The starting design is an antibody Fv set against a DUF4926 domain-containing protein from an unclassified Symploca. All structures and effects here come from a structural model, so they are plausible predictions that no experiment has checked.

Target: MTTLAYKEGRSRREKLVALRAMPRPGDLVTCIVAGATDYFEVLFIEHSSRFNEERSAFEAGGVCIHAKQITEDQRSAKLKYNLE

Starting design, numbered sequentially along each chain: VH: EVQLVESGAEVKKPGASVKVSCKASGYTFTDYYMHWVRQAPGQRLEWMGWINPKNGETKYSQKFQDRVTITRDTSASTAYMELSSLRSEDTAIYYCARDMDPEEDGYTRTYYGDFGYWGQGTLVTVSS VL: QSALTQPASVSGSPGQSITISCTGTSSDIGNLNDVSWFQQHPGKAPKLMLYDVSKRASGVSSRFSGSKSGNTASLTISGLQAEDEADYYCSSDVGDNPYVFGGGTKLTVL

CDR-H3 lies alongside a target strand, with heavy-chain Arg109 and Tyr111 pairing backbone to backbone with target Glu14 and Arg12. Heavy-chain Tyr107, Thr108 and Thr110 rest against target Val33, Lys15 and Arg13. In the adjoining loop, target Arg10 forms a salt bridge with heavy-chain Asp114, hydrogen-bonds to light-chain Asp34, Ser36 and Pro98, and lies against light-chain Tyr99.

## Trial 1

Replacing heavy-chain arginine 109 with glycine, light-chain proline 98 with lysine and light-chain tyrosine 99 with glutamate is predicted to be severely damaging. The variant cannot be placed reliably. Glycine may loosen the pairing with target Glu14, while the other replacements alter two partners of target Arg10.

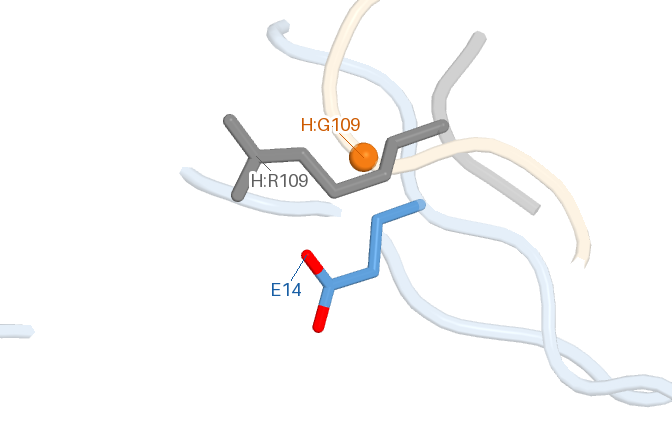
Heavy-chain arginine 109 (gray) to glycine (orange), overlaid on the earlier pose, with target Glu14 (blue). Throughout, dashed lines are the polar contacts of just the one model drawn; some don't hold up in repeat predictions, and the text doesn't count them.

## Trial 2

With light-chain proline 98 to valine alone, predicted affinity falls steeply. No dependable binding arrangement emerges. Proline's ring restricts the backbone, which may position it for its hydrogen bond to target Arg10.

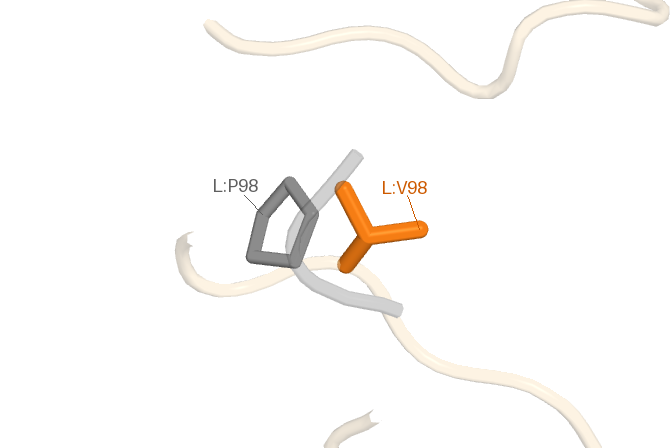
Light-chain proline 98 to valine, with no target residue near enough to show.

## Trial 3

Light-chain serine 92 to glycine is favored by the calculation and gives the current lead. Either residue only grazes target Arg10, but heavy-chain Asp99 gains a salt bridge with target Arg12. Removing the side chain may let the loops settle differently.

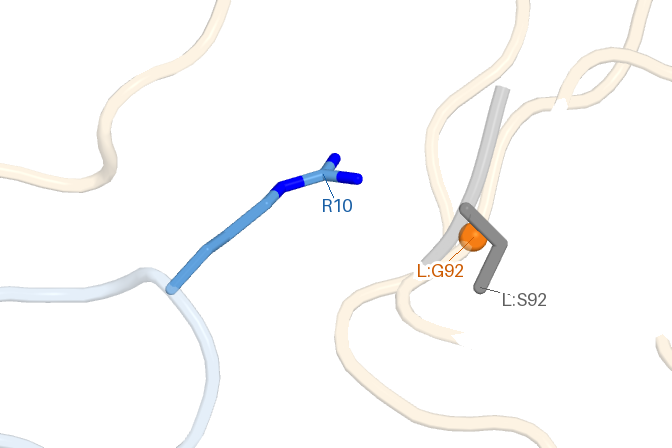
Light-chain serine 92 to glycine, beside target Arg10.

## Trial 4

Heavy-chain tyrosine 111 to phenylalanine is strongly disfavored by the calculation. Tyrosine lies against target Arg12 and Glu14, and without its hydroxyl the complex becomes uncertain. The contacts do not explain this, since the hydrogen bond here uses the backbone.

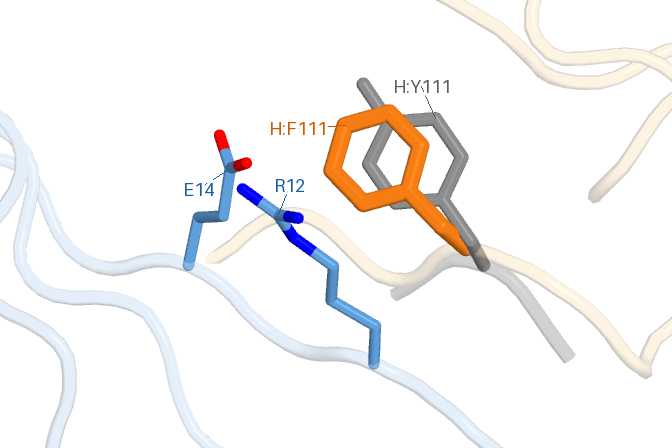
Heavy-chain tyrosine 111 to phenylalanine, with target Arg12 and Glu14.

## Trial 5

Heavy-chain aspartate 99 to threonine joins light-chain aspartate 34 to proline and glycine 92 to tyrosine, and predicted affinity decreases sharply. The salt bridge to target Arg12 disappears, as do the bonds from light-chain positions 34 and 98 to target Arg10. New hydrogen bonds to target Arg10 and Leu16 apparently cannot compensate.

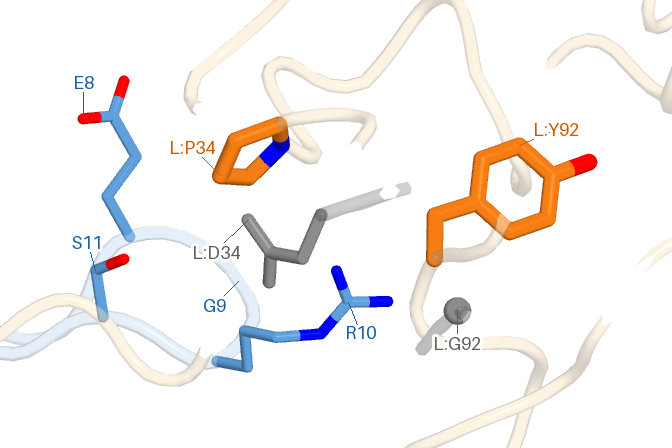
Light-chain aspartate 34 to proline and glycine 92 to tyrosine, with target Glu8 through Ser11.

## Trial 6

Heavy-chain tyrosine 107 to asparagine, with light-chain aspartate 34 and proline 98 both to serine, is predicted to be very damaging. The asparagine bonds to the backbone of target Leu16, but target Arg10 loses its hydrogen bonds with light-chain positions 34, 36 and 98, probably the greater cost.

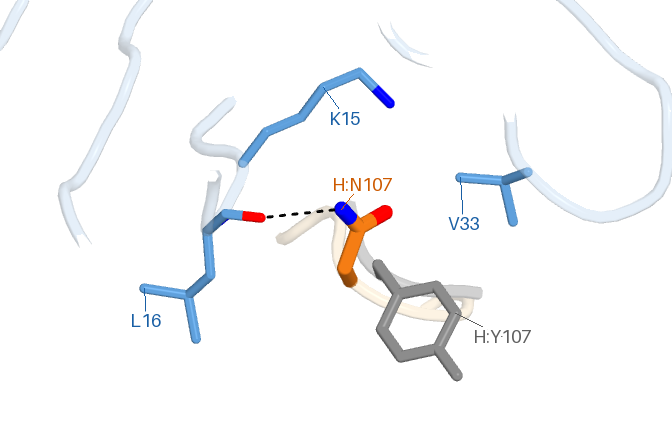
Heavy-chain tyrosine 107 to asparagine, near target Lys15, Leu16 and Val33.

## Trial 7

Light-chain asparagine 31 to tyrosine, aspartate 34 to histidine and valine 53 to isoleucine together make predicted affinity fall a long way. The model finds no convincing placement. Only the aspartate had steady contacts, holding target Arg10, so its loss is the likeliest cause.

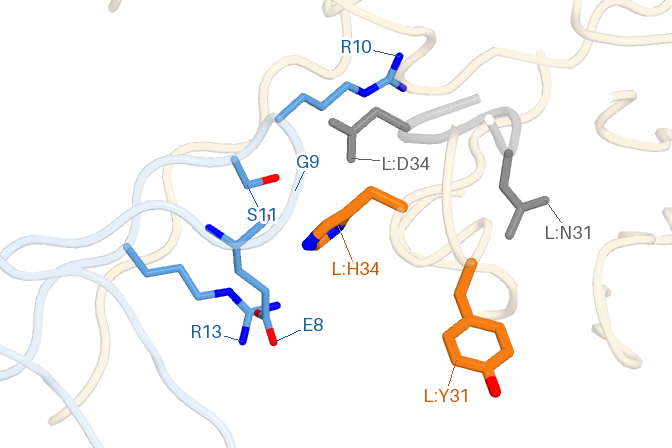
Light-chain aspartate 34 to histidine and asparagine 31 to tyrosine, with target Glu8 through Ser11 and Arg13.

## Trial 8

Heavy-chain tyrosine 33 to phenylalanine and arginine 109 to lysine, plus light-chain serine 91 to proline, are predicted to be tolerated, without displacing the current lead. Lysine preserves the backbone pairing with target Glu14. The new proline bonds to target Arg10 as light-chain Pro98 lets go, while heavy-chain positions 33 and 99 release target Arg12.

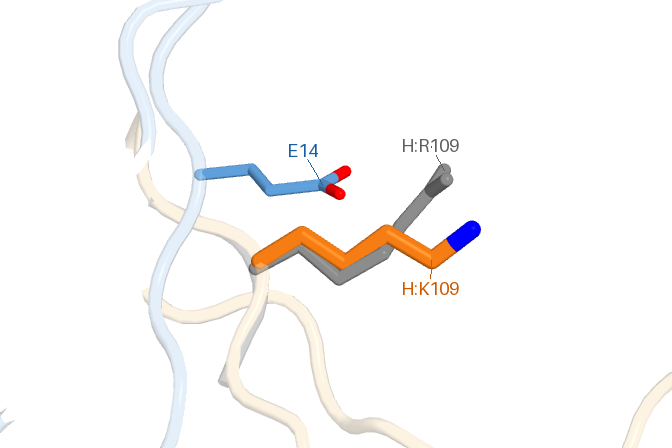
Heavy-chain arginine 109 to lysine, opposite target Glu14.

## Trial 9

Heavy-chain glutamate 104 to tyrosine and tyrosine 107 to histidine, with light-chain serine 91 to asparagine, are predicted to be advantageous, and all enter the current lead. Asparagine hydrogen-bonds to target Arg10, which the shorter serine hardly reached. Histidine keeps the contact with target Val33, and heavy-chain position 104 still has no steady partner. The new bond could explain the gain, though no replacement is tested alone.

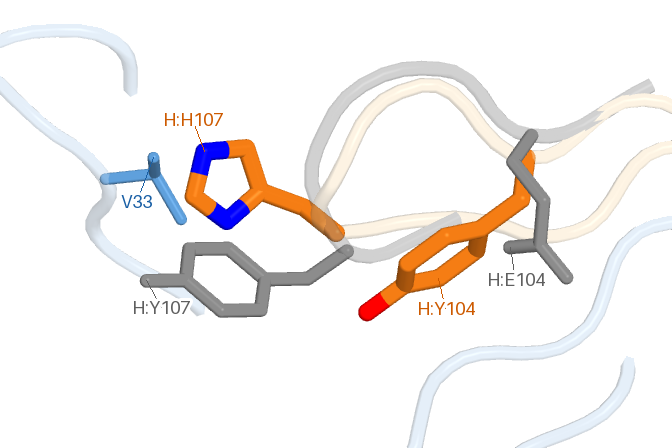
Heavy-chain tyrosine 107 to histidine and glutamate 104 to tyrosine, with target Val33.

## Trial 10

Heavy-chain threonine 108 to leucine, with light-chain serine 36 to tryptophan and glycine 92 to aspartate, is heavily disfavored by the calculation. The binding geometry is unresolved. Leucine lacks threonine's hydroxyl for bonding to target Lys15, and tryptophan may crowd target Arg10.

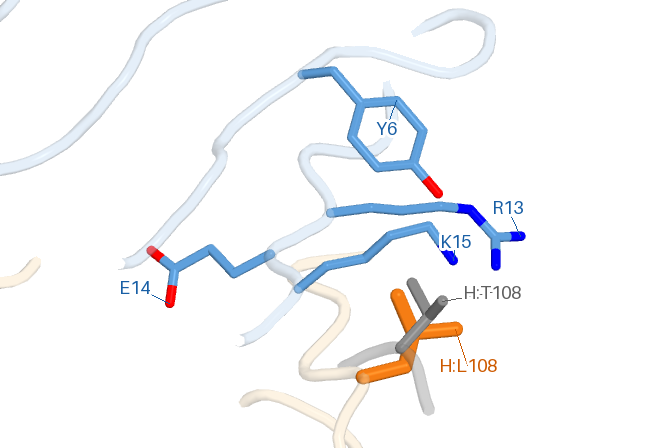
Heavy-chain threonine 108 to leucine, with target Tyr6 and Arg13 through Lys15.

## Trial 11

On changing only heavy-chain threonine 108 to glycine, predicted affinity decreases greatly. Packing against target Arg13 and Lys15 vanishes, along with the Lys15 hydrogen bond. Heavy-chain Tyr33 and Asp99 also lose target Arg12, suggesting that threonine steadies the wider interface.

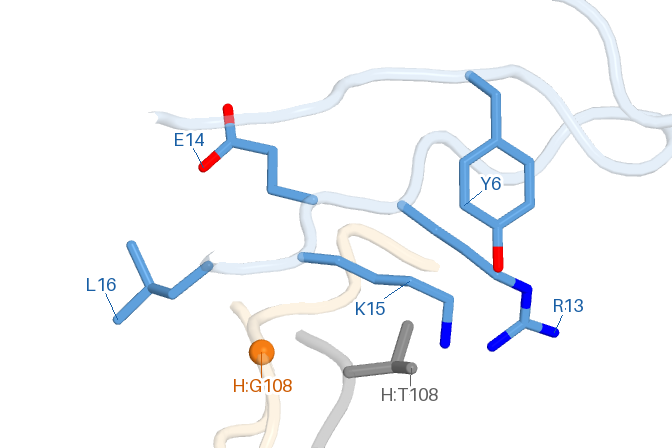
Heavy-chain threonine 108 to glycine, with target Tyr6 and Arg13 through Leu16.

## Trial 12

Heavy-chain threonine 110 to serine leaves predicted affinity about level and is not carried forward. Serine stays against target Arg13 and adds a hydrogen bond, perhaps offsetting the lost contacts of heavy-chain Tyr33 and Asp99 with target Arg12.

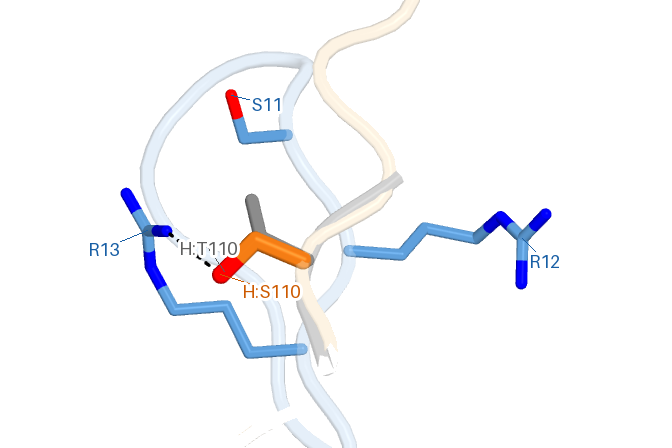
Heavy-chain threonine 110 to serine, beside target Ser11 through Arg13.

## Trial 13

Heavy-chain tyrosine 33 to tryptophan, aspartate 99 to tyrosine and aspartate 114 to tyrosine are together predicted to be highly damaging. Neutral rings cannot maintain the salt bridges to target Arg12 and Arg10. The binder shifts, tryptophan finds no steady contact, and light-chain Ser36 loses target Arg10.

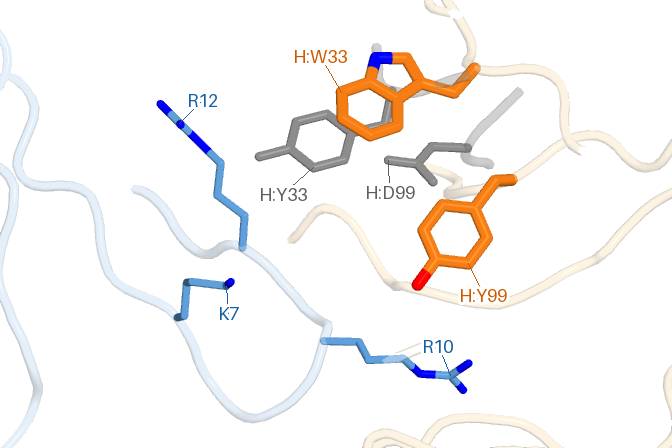
Heavy-chain tyrosine 33 to tryptophan and aspartate 99 to tyrosine, with target Lys7, Arg10 and Arg12.

## Trial 14

With heavy-chain tyrosine 111 to threonine, tyrosine 112 to arginine and glycine 113 to tyrosine, predicted affinity hardly moves, and the current lead stands. Threonine retains the backbone pairing, while the new tyrosine extends it to target Arg10 and lies along target Arg10 through Arg12. That may balance other lost contacts with both arginines and the new positive charge near target Arg13.

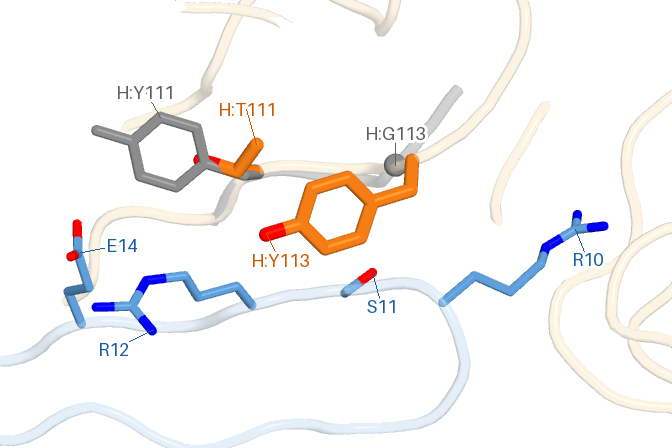
Heavy-chain tyrosine 111 to threonine and glycine 113 to tyrosine, with target Arg10 through Arg12 and Glu14.

## Trial 15

Heavy-chain threonine 108 to tyrosine and tyrosine 112 to phenylalanine accompany light-chain aspartate 34 to tryptophan, and predicted affinity falls sharply. The new tyrosine reaches target Tyr6 and Asp38 but forfeits the bond to target Lys15. Tryptophan covers the target loop without aspartate's hydrogen bonds to target Arg10. Bulk seems a poor substitute for these polar contacts.

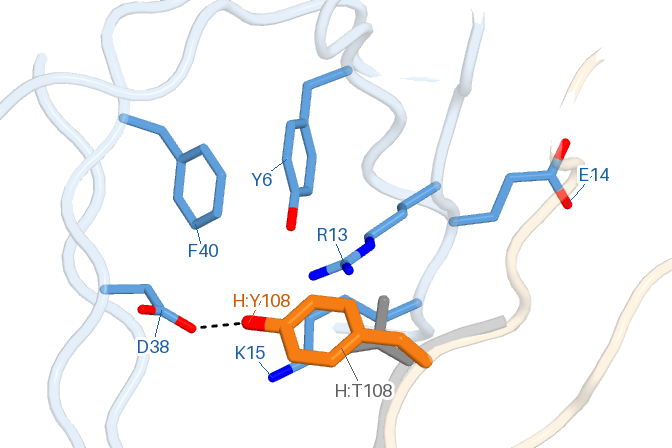
Heavy-chain threonine 108 to tyrosine, among target residues including Tyr6, Lys15 and Asp38.

## Trial 16

Changing heavy-chain aspartates 31 and 114 and light-chain serine 36 all to glutamate is disfavored by the calculation. Yet target Arg10 keeps its salt bridge and gains others from light-chain Glu36 and Asp34, while heavy-chain Glu31 bonds to target Arg12. The contacts leave the decline unexplained, though crowding acids together may be costly.

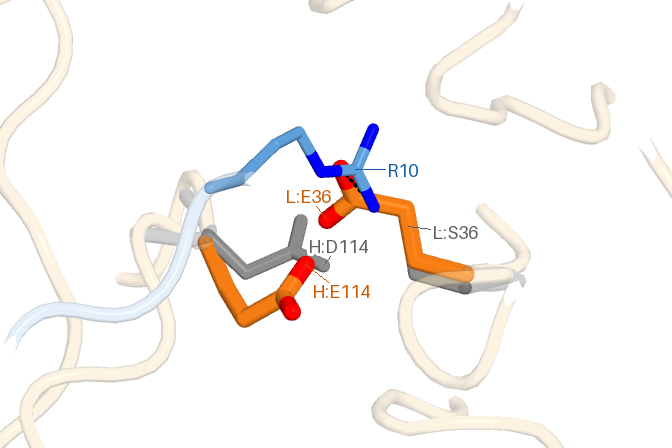
Light-chain serine 36 and heavy-chain aspartate 114 to glutamate, around target Arg10.

## Trial 17

For heavy-chain tyrosine 33 to phenylalanine and glycine 113 to tyrosine, with light-chain glycine 92 to leucine, predicted affinity decreases. The new tyrosine again lies along target Arg10 through Arg12, but heavy-chain positions 33 and 99 lose target Arg12. Similar losses are tolerated in other trials, so leucine's bulk may contribute.

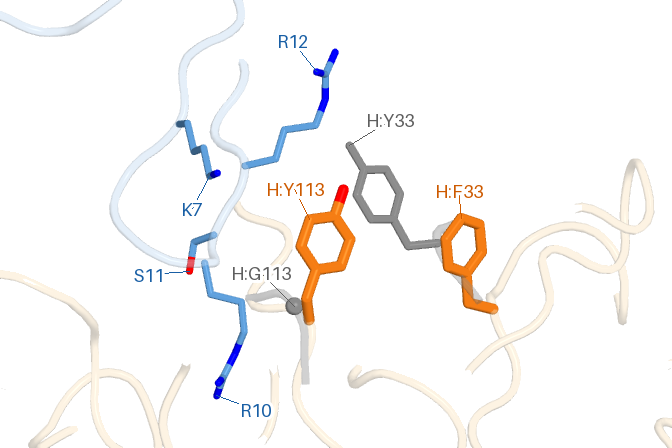
Heavy-chain glycine 113 to tyrosine and tyrosine 33 to phenylalanine, with target Lys7 and Arg10 through Arg12.

## The resulting design

The best design overall combines light-chain Gly92 from trial 3 with heavy-chain Tyr104 and His107 and light-chain Asn91 from trial 9. Its predicted affinity rises far above the start, and its interface is modelled with moderate confidence.

Final design: VH: EVQLVESGAEVKKPGASVKVSCKASGYTFTDYYMHWVRQAPGQRLEWMGWINPKNGETKYSQKFQDRVTITRDTSASTAYMELSSLRSEDTAIYYCARDMDPEYDGHTRTYYGDFGYWGQGTLVTVSS VL: QSALTQPASVSGSPGQSITISCTGTSSDIGNLNDVSWFQQHPGKAPKLMLYDVSKRASGVSSRFSGSKSGNTASLTISGLQAEDEADYYCNGDVGDNPYVFGGGTKLTVL

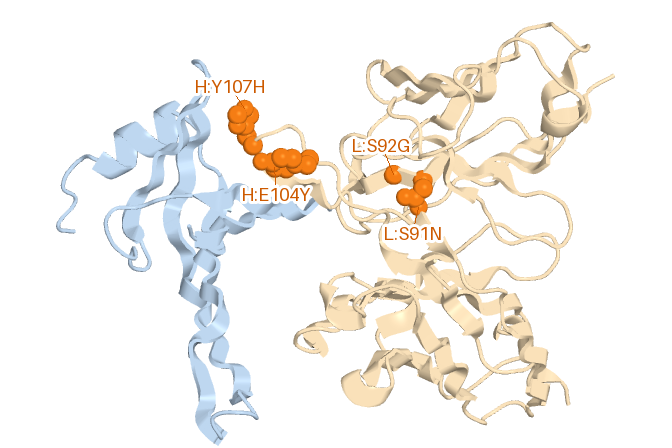
The final complex, with the target pale blue, the binder pale orange and side chains that differ from the start as orange spheres.

The predictions favor a binder that pairs CDR-H3 with the target strand and surrounds target Arg10 with compact polar groups: heavy-chain Asp114 and light-chain Asp34, Ser36 and Asn91. Nearby, they prefer light-chain Pro98 to valine and light-chain Gly92 to serine. Target Arg12 is met by an acid and a ring, heavy-chain Asp99 and Tyr33, although those contacts can be traded for others.

Along the heavy chain, position 108 favors threonine, which both packs and hydrogen-bonds, while 107 accepts either tyrosine or histidine against target Val33, 109 accepts lysine and 110 serine. Tyrosine is the safest choice at heavy-chain 111, where phenylalanine fares badly and threonine is tolerated alongside neighboring replacements. The predictions argue against combinations that strip away the aspartates, put bulky rings in place of the polar partners of target Arg10, or crowd extra acid around it.